Scientist: The target is a DUF924 family protein from Thioclava, possibly a single domain of it. Its site spans helices and loops, mixing charged and aromatic residues.

The target sequence is: MEQIANITGFWCAQMGPERWFGEDGDLDEEMRRRFARLWRKARVGTLDGWLESAQGAWALIILLDQMPRHMFRAAPEAWAAEAQALDMAHVATARGYDLQVAGPLRQFFYFPYIHAEDPVAQAHGVALFRDRMPEGSVLDARLRQAVIARFGRFPWRNEIIGRRSTEEEARFLWNGGHALLRQGEEMSITLPAATISREDQF

The starting nanobody, numbered sequentially, is: QVQLVETGGGLVQPGGSLKLSCAASGSRYTFNIMGWYRQAPGKQRELVATMNSSGGSKSEDSVKGRFTISRDNAKNTVYLQMNSLKPEDTAVYYCNAIRNNDYGFNYWGQGTQVTVSS

Predicted starting complex, target first:
């Protein structure tokens, strides 16, 4: 219970929305110092009792899905707990815990679905964002779904986890990968679609 | 926070040379792709050259043989050596850095003016 509050306080109060999806080496080091040992306990099921409440389930998903992306950047550990986080998210949504959480915090129950290298999970995640988050929030989920539909996996992970890229994946990464897709969307707001869109790639 | 700062722009005569530099601060990680774009008055921003972290590069046909991109991964710095400069090369030159990851980080500098004129 104290550790649930420590995770929630760190993520919501110390980091906040401006830092959730960013890059900050000092924050990464502090997060490793405070939570890496707890993450290892979560990995072996020691913290599964947190699934008995919306707040506990949310904190467990942050610890398994979100925090490794900061603590273990450029290492396989960043994604090692994703399957477990997806199982937890499925239990949490089946219990309605996501609907007990409002604002931008709710989205964290859905990220494990769109982080999965699995088209069925992707489709479920897209539906959750479409149906349960504000209008427009589904766009990132659909971009990830398109990557999985095209390649079956996220090519930007290949080198880090020792997985050989196909020629098409290497070309995708060389042209900017996920950053290219996001850039295309941003530019489509300010430029004609014919000049900046790479939608023919998906 | 990641910041890209370009240096090395300026006024140069036709046939002259300039070396642009762009240092990234606020990150401890190597960028997958770093590069240079330019935007001339009244034109769209266009790619000049990019380089991946393994030394692979590509450049626009109009600058091949005249411009050379290089980078120092340890310093998160990319360079553009510009030789045989022409009035057509006059533009604001922008540094770009991309991290291929789940977030798709894409960073831009503020730009540095290059003017080729007698």
């Amino acid at each position: 219970m104290e550790q649930i509050a420590n995770i929630t306080g760190f993520w919501c109060a110390q980091m906040g929305p401006e830092r959730w999806f960013g890059e900050d080496g000092d924050l990464d080091e502090e997060m490793r110092r405070r939570f890496a040992r707890l993450w290892r306990k979560a990995r072996v099921g020691t913290l599964d009792g947190w699934l008995e409440s919306a707040q506990g389930a949310w904190a467990l998903i942050i610890l398994l899905d979100q925090m490794p992306r900061h603590m273990f950047r450029a290492a396989p550990e960043a994604w090692a707990a994703e399957a477990q986080a997806l199982d937890m998210a499925h239990v949490a949504t089946a219990r309605g815990y996501d609907l007990q959480v409002a604002g931008p915090l709710r989205q964290f129950f859905y990220f494990p679905y769109i982080h999965a290298e699995d088209p069925v999970a992707q489709a479920h995640g897209v539906a959750l964002f479409r149906d349960r988050m504000p209008e427009g929030s589904v766009l990132d989920a659909r971009l990830r779904q398109a990557v999985i539909a095209r390649f079956g996996r996220f090519p930007w992970r290949n080198e880090i986890i020792g997985r050989r890229s196909t020629e098409e994946e290497a070309r995708f990464l060389w042209n900017g990968g996920h950053a290219l897709l996001r850039q295309g969307e941003e530019m489509s707001i300010t430029l004609p679609a014919a000049t900046i869109s790479r939608e023919d790639q998906f | 926070q990641v910041q890209l700062v370009e240096t090395g722009g300026g006024l140069v005569q036709p046939g002259g040379s300039l070396k642009l530099s762009c240092a990234a601060s606020g990150s401890r990680y190597t960028f997958n792709i770093m590069g240079w774009y330019r935007q001339a008055p009244g034109k769209q921003r266009e790619l000049v050259a990019t380089m991946n972290s393994s030394g692979g590069s590509k450049s626009e046909d109009s600058v091949k043989g005249r411009f050379t991109i290089s980078r120092d991964n340890a310093k998160n710095t990319v360079y553009l050596q510009m030789n045989s400069l022409k009035p057509e090369d006059t533009a604001v030159y922008y540094c770009n850095a991309i991290r291929n990851n789940d977030y798709g980080f894409n960073y831009w500098g503020q730009g540095t003016q290059v003017t080729v004129s007698s």

Colleague: Every structure and binding outcome here is computed, not measured.

Scientist: The binder's Ser27, in CDR1, hydrogen-bonds to target Glu23. What does Ser27Leu do to affinity?

Colleague: It reduces predicted affinity, so the starting sequence remains our working design. Leucine touches Glu23 but cannot hydrogen-bond to it, probably a poor trade beside a carboxylate.

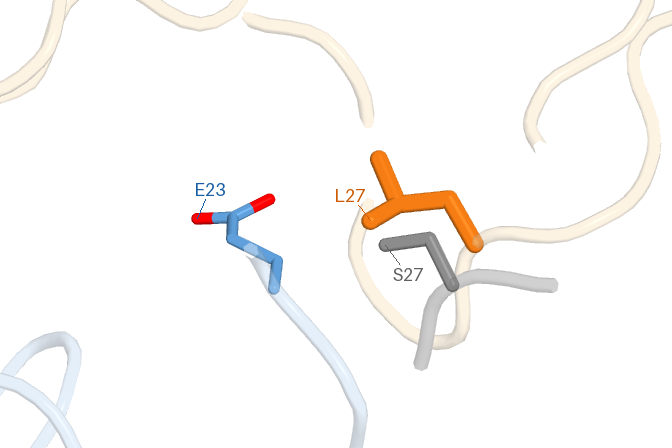
Ser27Leu beside target Glu23, with the old side chain gray, the new one orange and target residues blue. Only one of the repeated predictions is pictured each time, with dashes for its possible hydrogen bonds; the text follows the consensus of the predictions, so the two can differ.

Scientist: Arg99, in CDR3, forms a salt bridge with that same glutamate. Is binding worse or better with Arg99Asn?

Colleague: Far worse in the prediction, with no reliable placement of the binder. Asparagine presumably lacks both the charge and the reach.

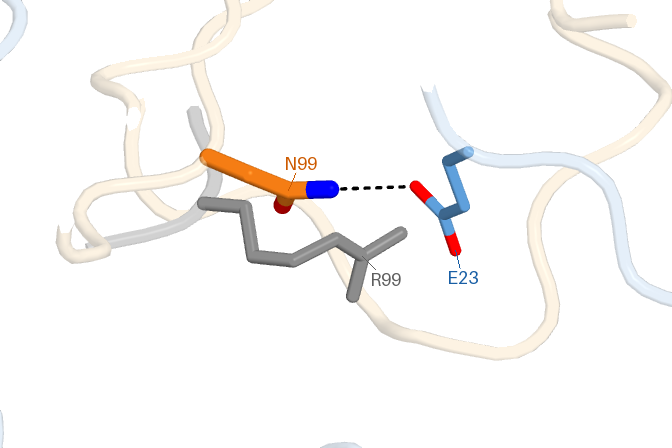
Arg99Asn near target Glu23.

Scientist: Take Ser57Glu, Asn101Val and Asp102Tyr together. Ser57, in CDR2, grazes target Trp174, and Asn101 brushes Trp156 and His178. Asp102 forms salt bridges with target Arg69 and Arg157, and hydrogen-bonds to Trp79 and Trp156. Is binding preserved?

Colleague: No, predicted binding falls sharply, and no dependable complex emerges. Losing the aspartate's network is a plausible cause, but the mutations aren't separated.

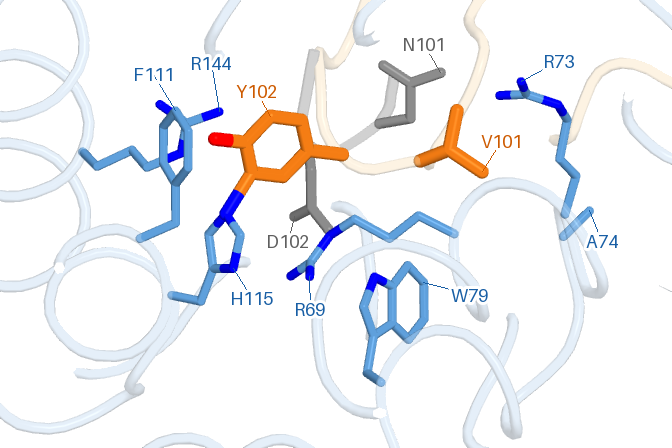
Asp102Tyr and Asn101Val near target Arg69, Trp79 and Arg144.

Scientist: Lys58, in CDR2, lies against target Trp174 and hydrogen-bonds to Asn175. Might the Lys58Leu variant bind more poorly?

Colleague: Yes, poorer binding is expected. Leucine keeps Trp174 and adds target Thr195, but loses the hydrogen bond, suggesting that a polar tip helps here.

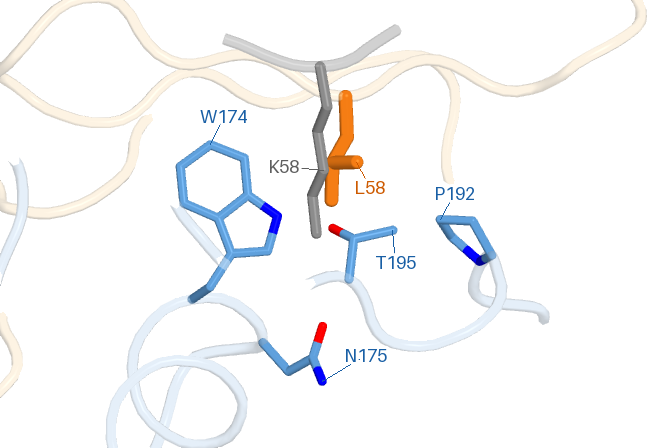
Lys58Leu with target Trp174, Asn175 and Thr195.

Scientist: Tyr103, in CDR3, rests against target Phe21. Predict the effect of Tyr103Phe on complex formation.

Colleague: It is predicted to be disfavoured. The ring still meets Phe21 and adds target Arg69, so the contacts don't explain the decline, though the missing hydroxyl may matter.

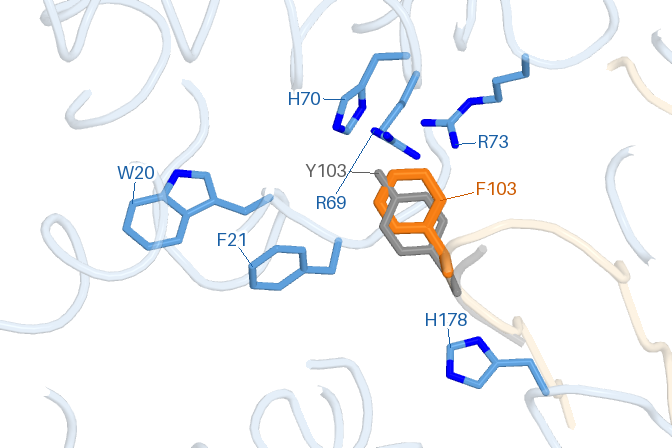
Tyr103Phe with target Phe21 and Arg69.

Scientist: Arg28, in CDR1, forms a salt bridge with target Glu29, Lys58 meets Trp174 and Asn175, and Gly104, in CDR3, skims His178, Ala179 and Arg182. What do Arg28Leu, Lys58Glu and Gly104Tyr together do to affinity?

Colleague: They greatly reduce predicted affinity, leaving no trustworthy binding geometry. Crowding at 104 or the altered charges could be responsible.

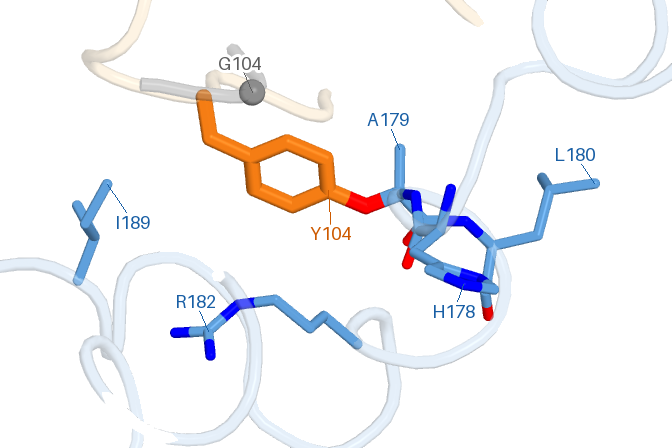
Gly104Tyr near target His178, Ala179 and Arg182.

Scientist: Asn52, in CDR2, touches target Trp174, Asn101 makes only slight contacts, and Asp102 pairs with the target's arginines. Is binding worse or better with Asn52Ile, Asn101Ile and Asp102Gly?

Colleague: Much worse, by prediction, and the binder's position becomes uncertain. Both variants lacking Asp102 fare badly, which fits a need for its charge, but both also replace Asn101.

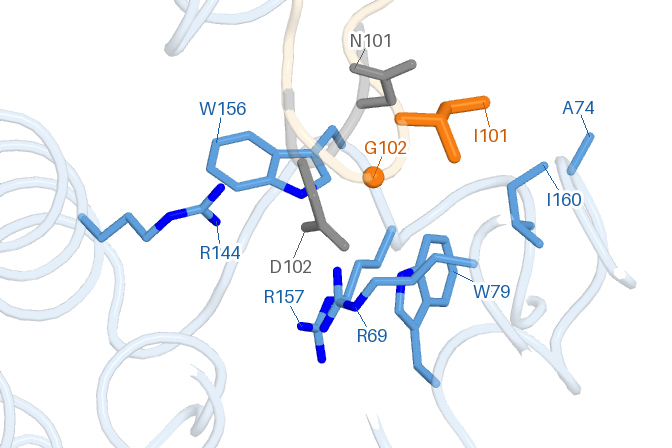
Asp102Gly and Asn101Ile near target Arg69, Trp156 and Arg157.

Scientist: Back to Tyr103 and its contact with target Phe21. Is binding preserved with Tyr103Thr?

Colleague: No, predicted binding is reduced. Threonine still touches Phe21 and its backbone hydrogen-bonds to target Arg182, but the binder shifts and its Phe105 loses Glu23. Given the phenylalanine result, this position seems to prefer a ring and hydroxyl together.

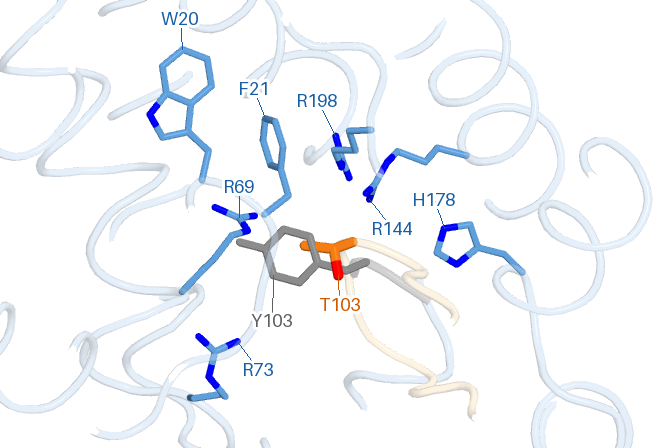
Tyr103Thr with target Phe21 and Arg69.

Scientist: Ile33, in CDR1, contacts target Trp174, which Gly56, in CDR2, only grazes. Asn100, in CDR3, touches target Leu173 and hydrogen-bonds to its backbone. Might combining Ile33Leu, Gly56Ser and Asn100Leu weaken binding?

Colleague: No, this variant is expected to bind better and becomes the working design. The binder shifts, with Leu33 and Ser56 against Trp174, Leu100 against Leu173 and Gly176, and both leucines reaching target Phe202. Its Lys58 loses the Asn175 bond. Fuller hydrophobic burial probably helps, though this variant cannot apportion credit.

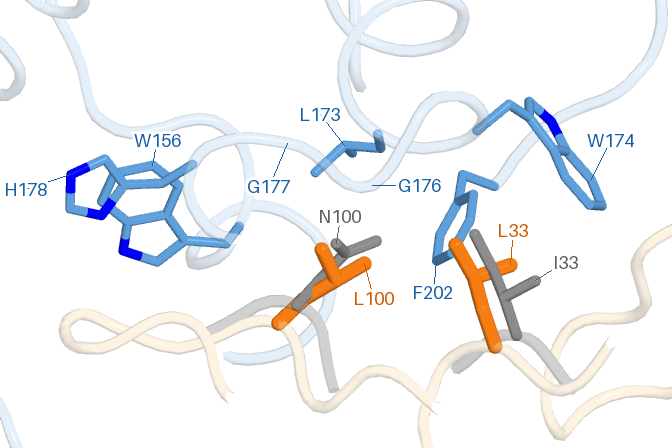
Asn100Leu and Ile33Leu with target Leu173, Trp174 and Phe202.

Scientist: Arg28 now touches target Gly25 and forms salt bridges with Asp26 and Glu29. Predict the outcome of Arg28Tyr.

Colleague: Complex formation is predicted to be favoured, so it joins the working design. Tyrosine lies against target Asp24 and Gly25, and the binder's Asn101 gains a hydrogen bond to Glu23. A flat ring may suit this stretch better than salt bridges that compete with water.

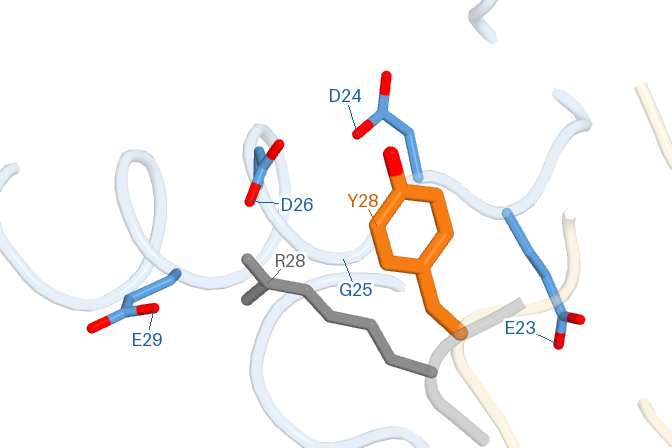
Arg28Tyr beside target Asp24, Gly25, Asp26 and Glu29.

Scientist: Asn106, in CDR3, touches target Ala179 and Leu180 and hydrogen-bonds to Gln183. What does Asn106Gln do to affinity?

Colleague: It lowers predicted affinity substantially. Glutamine retains Leu180 and the hydrogen bond but leaves Ala179. That hardly explains so large a drop, though the extra length may fit badly.

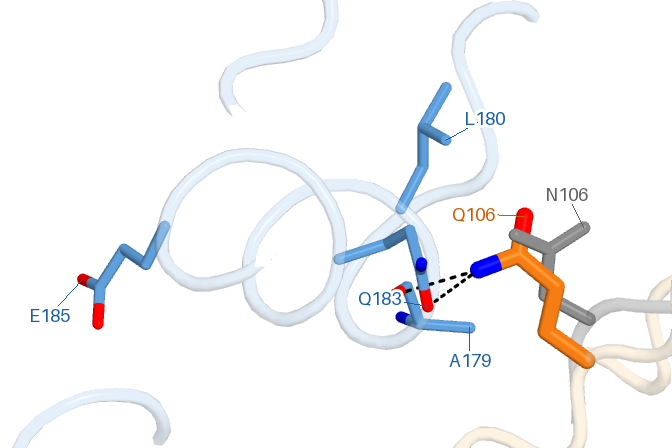
Asn106Gln with target Ala179, Leu180 and Gln183.

Scientist: Thr50 and Ser56, in CDR2, both contact target Trp174, while Gly104 still skims His178, Ala179 and Arg182. Is binding worse or better with Thr50Lys, Ser56Asn and Gly104Met?

Colleague: The prediction is far worse. Lysine hydrogen-bonds to Trp174's backbone, asparagine nearly loses that residue, and methionine meets target Trp156, Gly177 and His178. The binder shifts, and its Tyr28 and Tyr29 lose contacts. Added bulk may displace it, but no single mutation can be blamed.

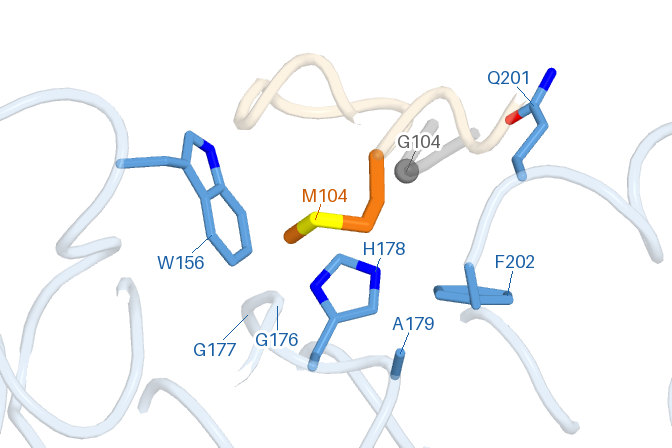
Gly104Met with target Trp156, Gly177 and His178.

Scientist: Return to Asn106, beside target Ala179 and Leu180 and bonded to Gln183. Is binding preserved with Asn106Val?

Colleague: Yes, predicted binding is essentially unchanged, and the working design keeps asparagine. Valine touches all three without the hydrogen bond, so compact size seems to matter more than polarity.

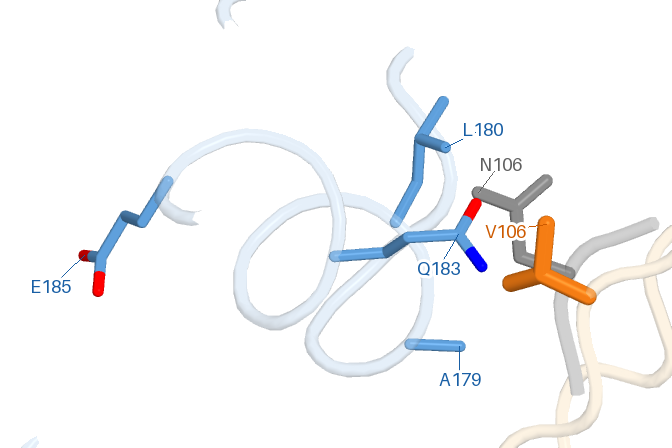
Asn106Val with target Ala179, Leu180 and Gln183.

Scientist: Leu33 touches target Trp174 and Phe202. Might the reversion Leu33Ile bind more poorly?

Colleague: Yes, much poorer binding is expected. Isoleucine keeps Trp174 but loses Phe202, as do the binder's Asn52 and Leu100, while its Thr50 loses Trp174. This isolates position 33, where leucine's branching, farther from the backbone, apparently lets the whole cluster fit.

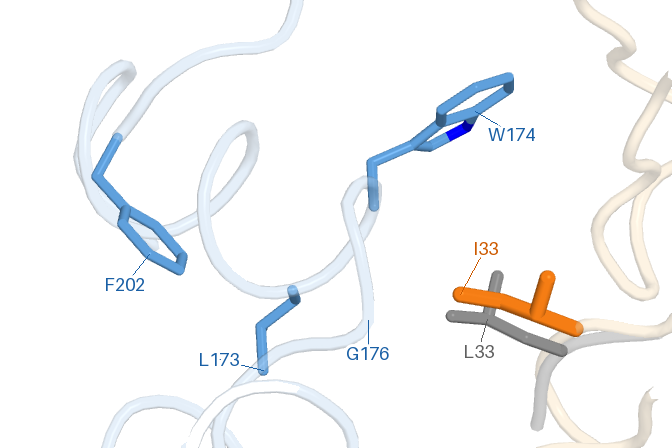
Leu33Ile near target Trp174 and Phe202.

Scientist: Lys58 now lies against target Trp174 and Leu191. Predict the outcome of Lys58Gln.

Colleague: Complex formation is predicted to be favoured, and the mutation is kept. Glutamine retains Trp174, touches target Ile196 and hydrogen-bonds to Asp200. As the earlier leucine suggests, a polar tip with a partner seems useful.

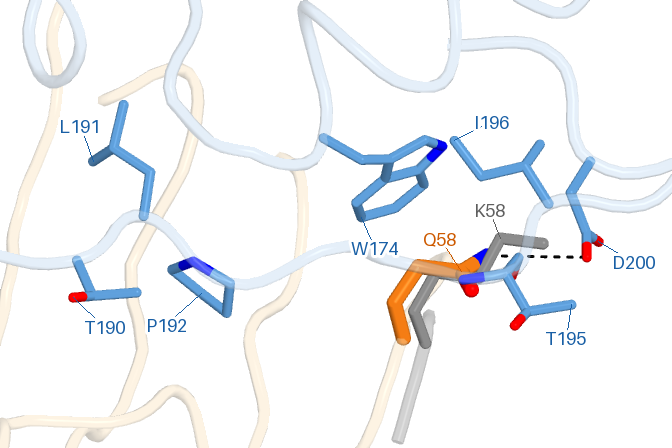
Lys58Gln with target Trp174, Ile196 and Asp200.

Scientist: Which design is best overall?

Colleague: That variant, carrying Arg28Tyr, Ile33Leu, Gly56Ser, Lys58Gln and Asn100Leu. It has a confidently modelled interface and is predicted to bind far better than the start.

Its sequence is: QVQLVETGGGLVQPGGSLKLSCAASGSYYTFNLMGWYRQAPGKQRELVATMNSSGSSQSEDSVKGRFTISRDNAKNTVYLQMNSLKPEDTAVYYCNAIRLNDYGFNYWGQGTQVTVSS

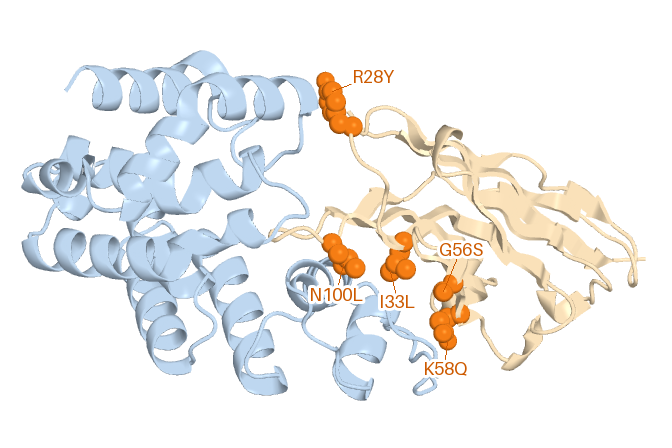
The whole final complex, with the target pale blue, the binder pale orange and side chains differing from the start as orange spheres.

Scientist: So what does this target want from a binder?

Colleague: The predictions favour charged and polar contacts from CDR3: Arg99 against target Glu23, Tyr103 touching Phe21 and hydrogen-bonding to Gln66, and probably Asp102 against Arg69 and Arg157. Around target Trp174 and Phe202 they favour close hydrophobic contact, most clearly from Leu33, with Ser56 and Leu100 alongside and Gln58 reaching Asp200. Tyrosine suits binder position 28, and a compact residue suits 106.

They disfavour asparagine at 99, isoleucine at 33, glutamine at 106, leucine at 27 or 58, and phenylalanine or threonine at 103. Replacing Asp102 or enlarging Gly104 also looks risky, though that evidence comes only from combined mutations.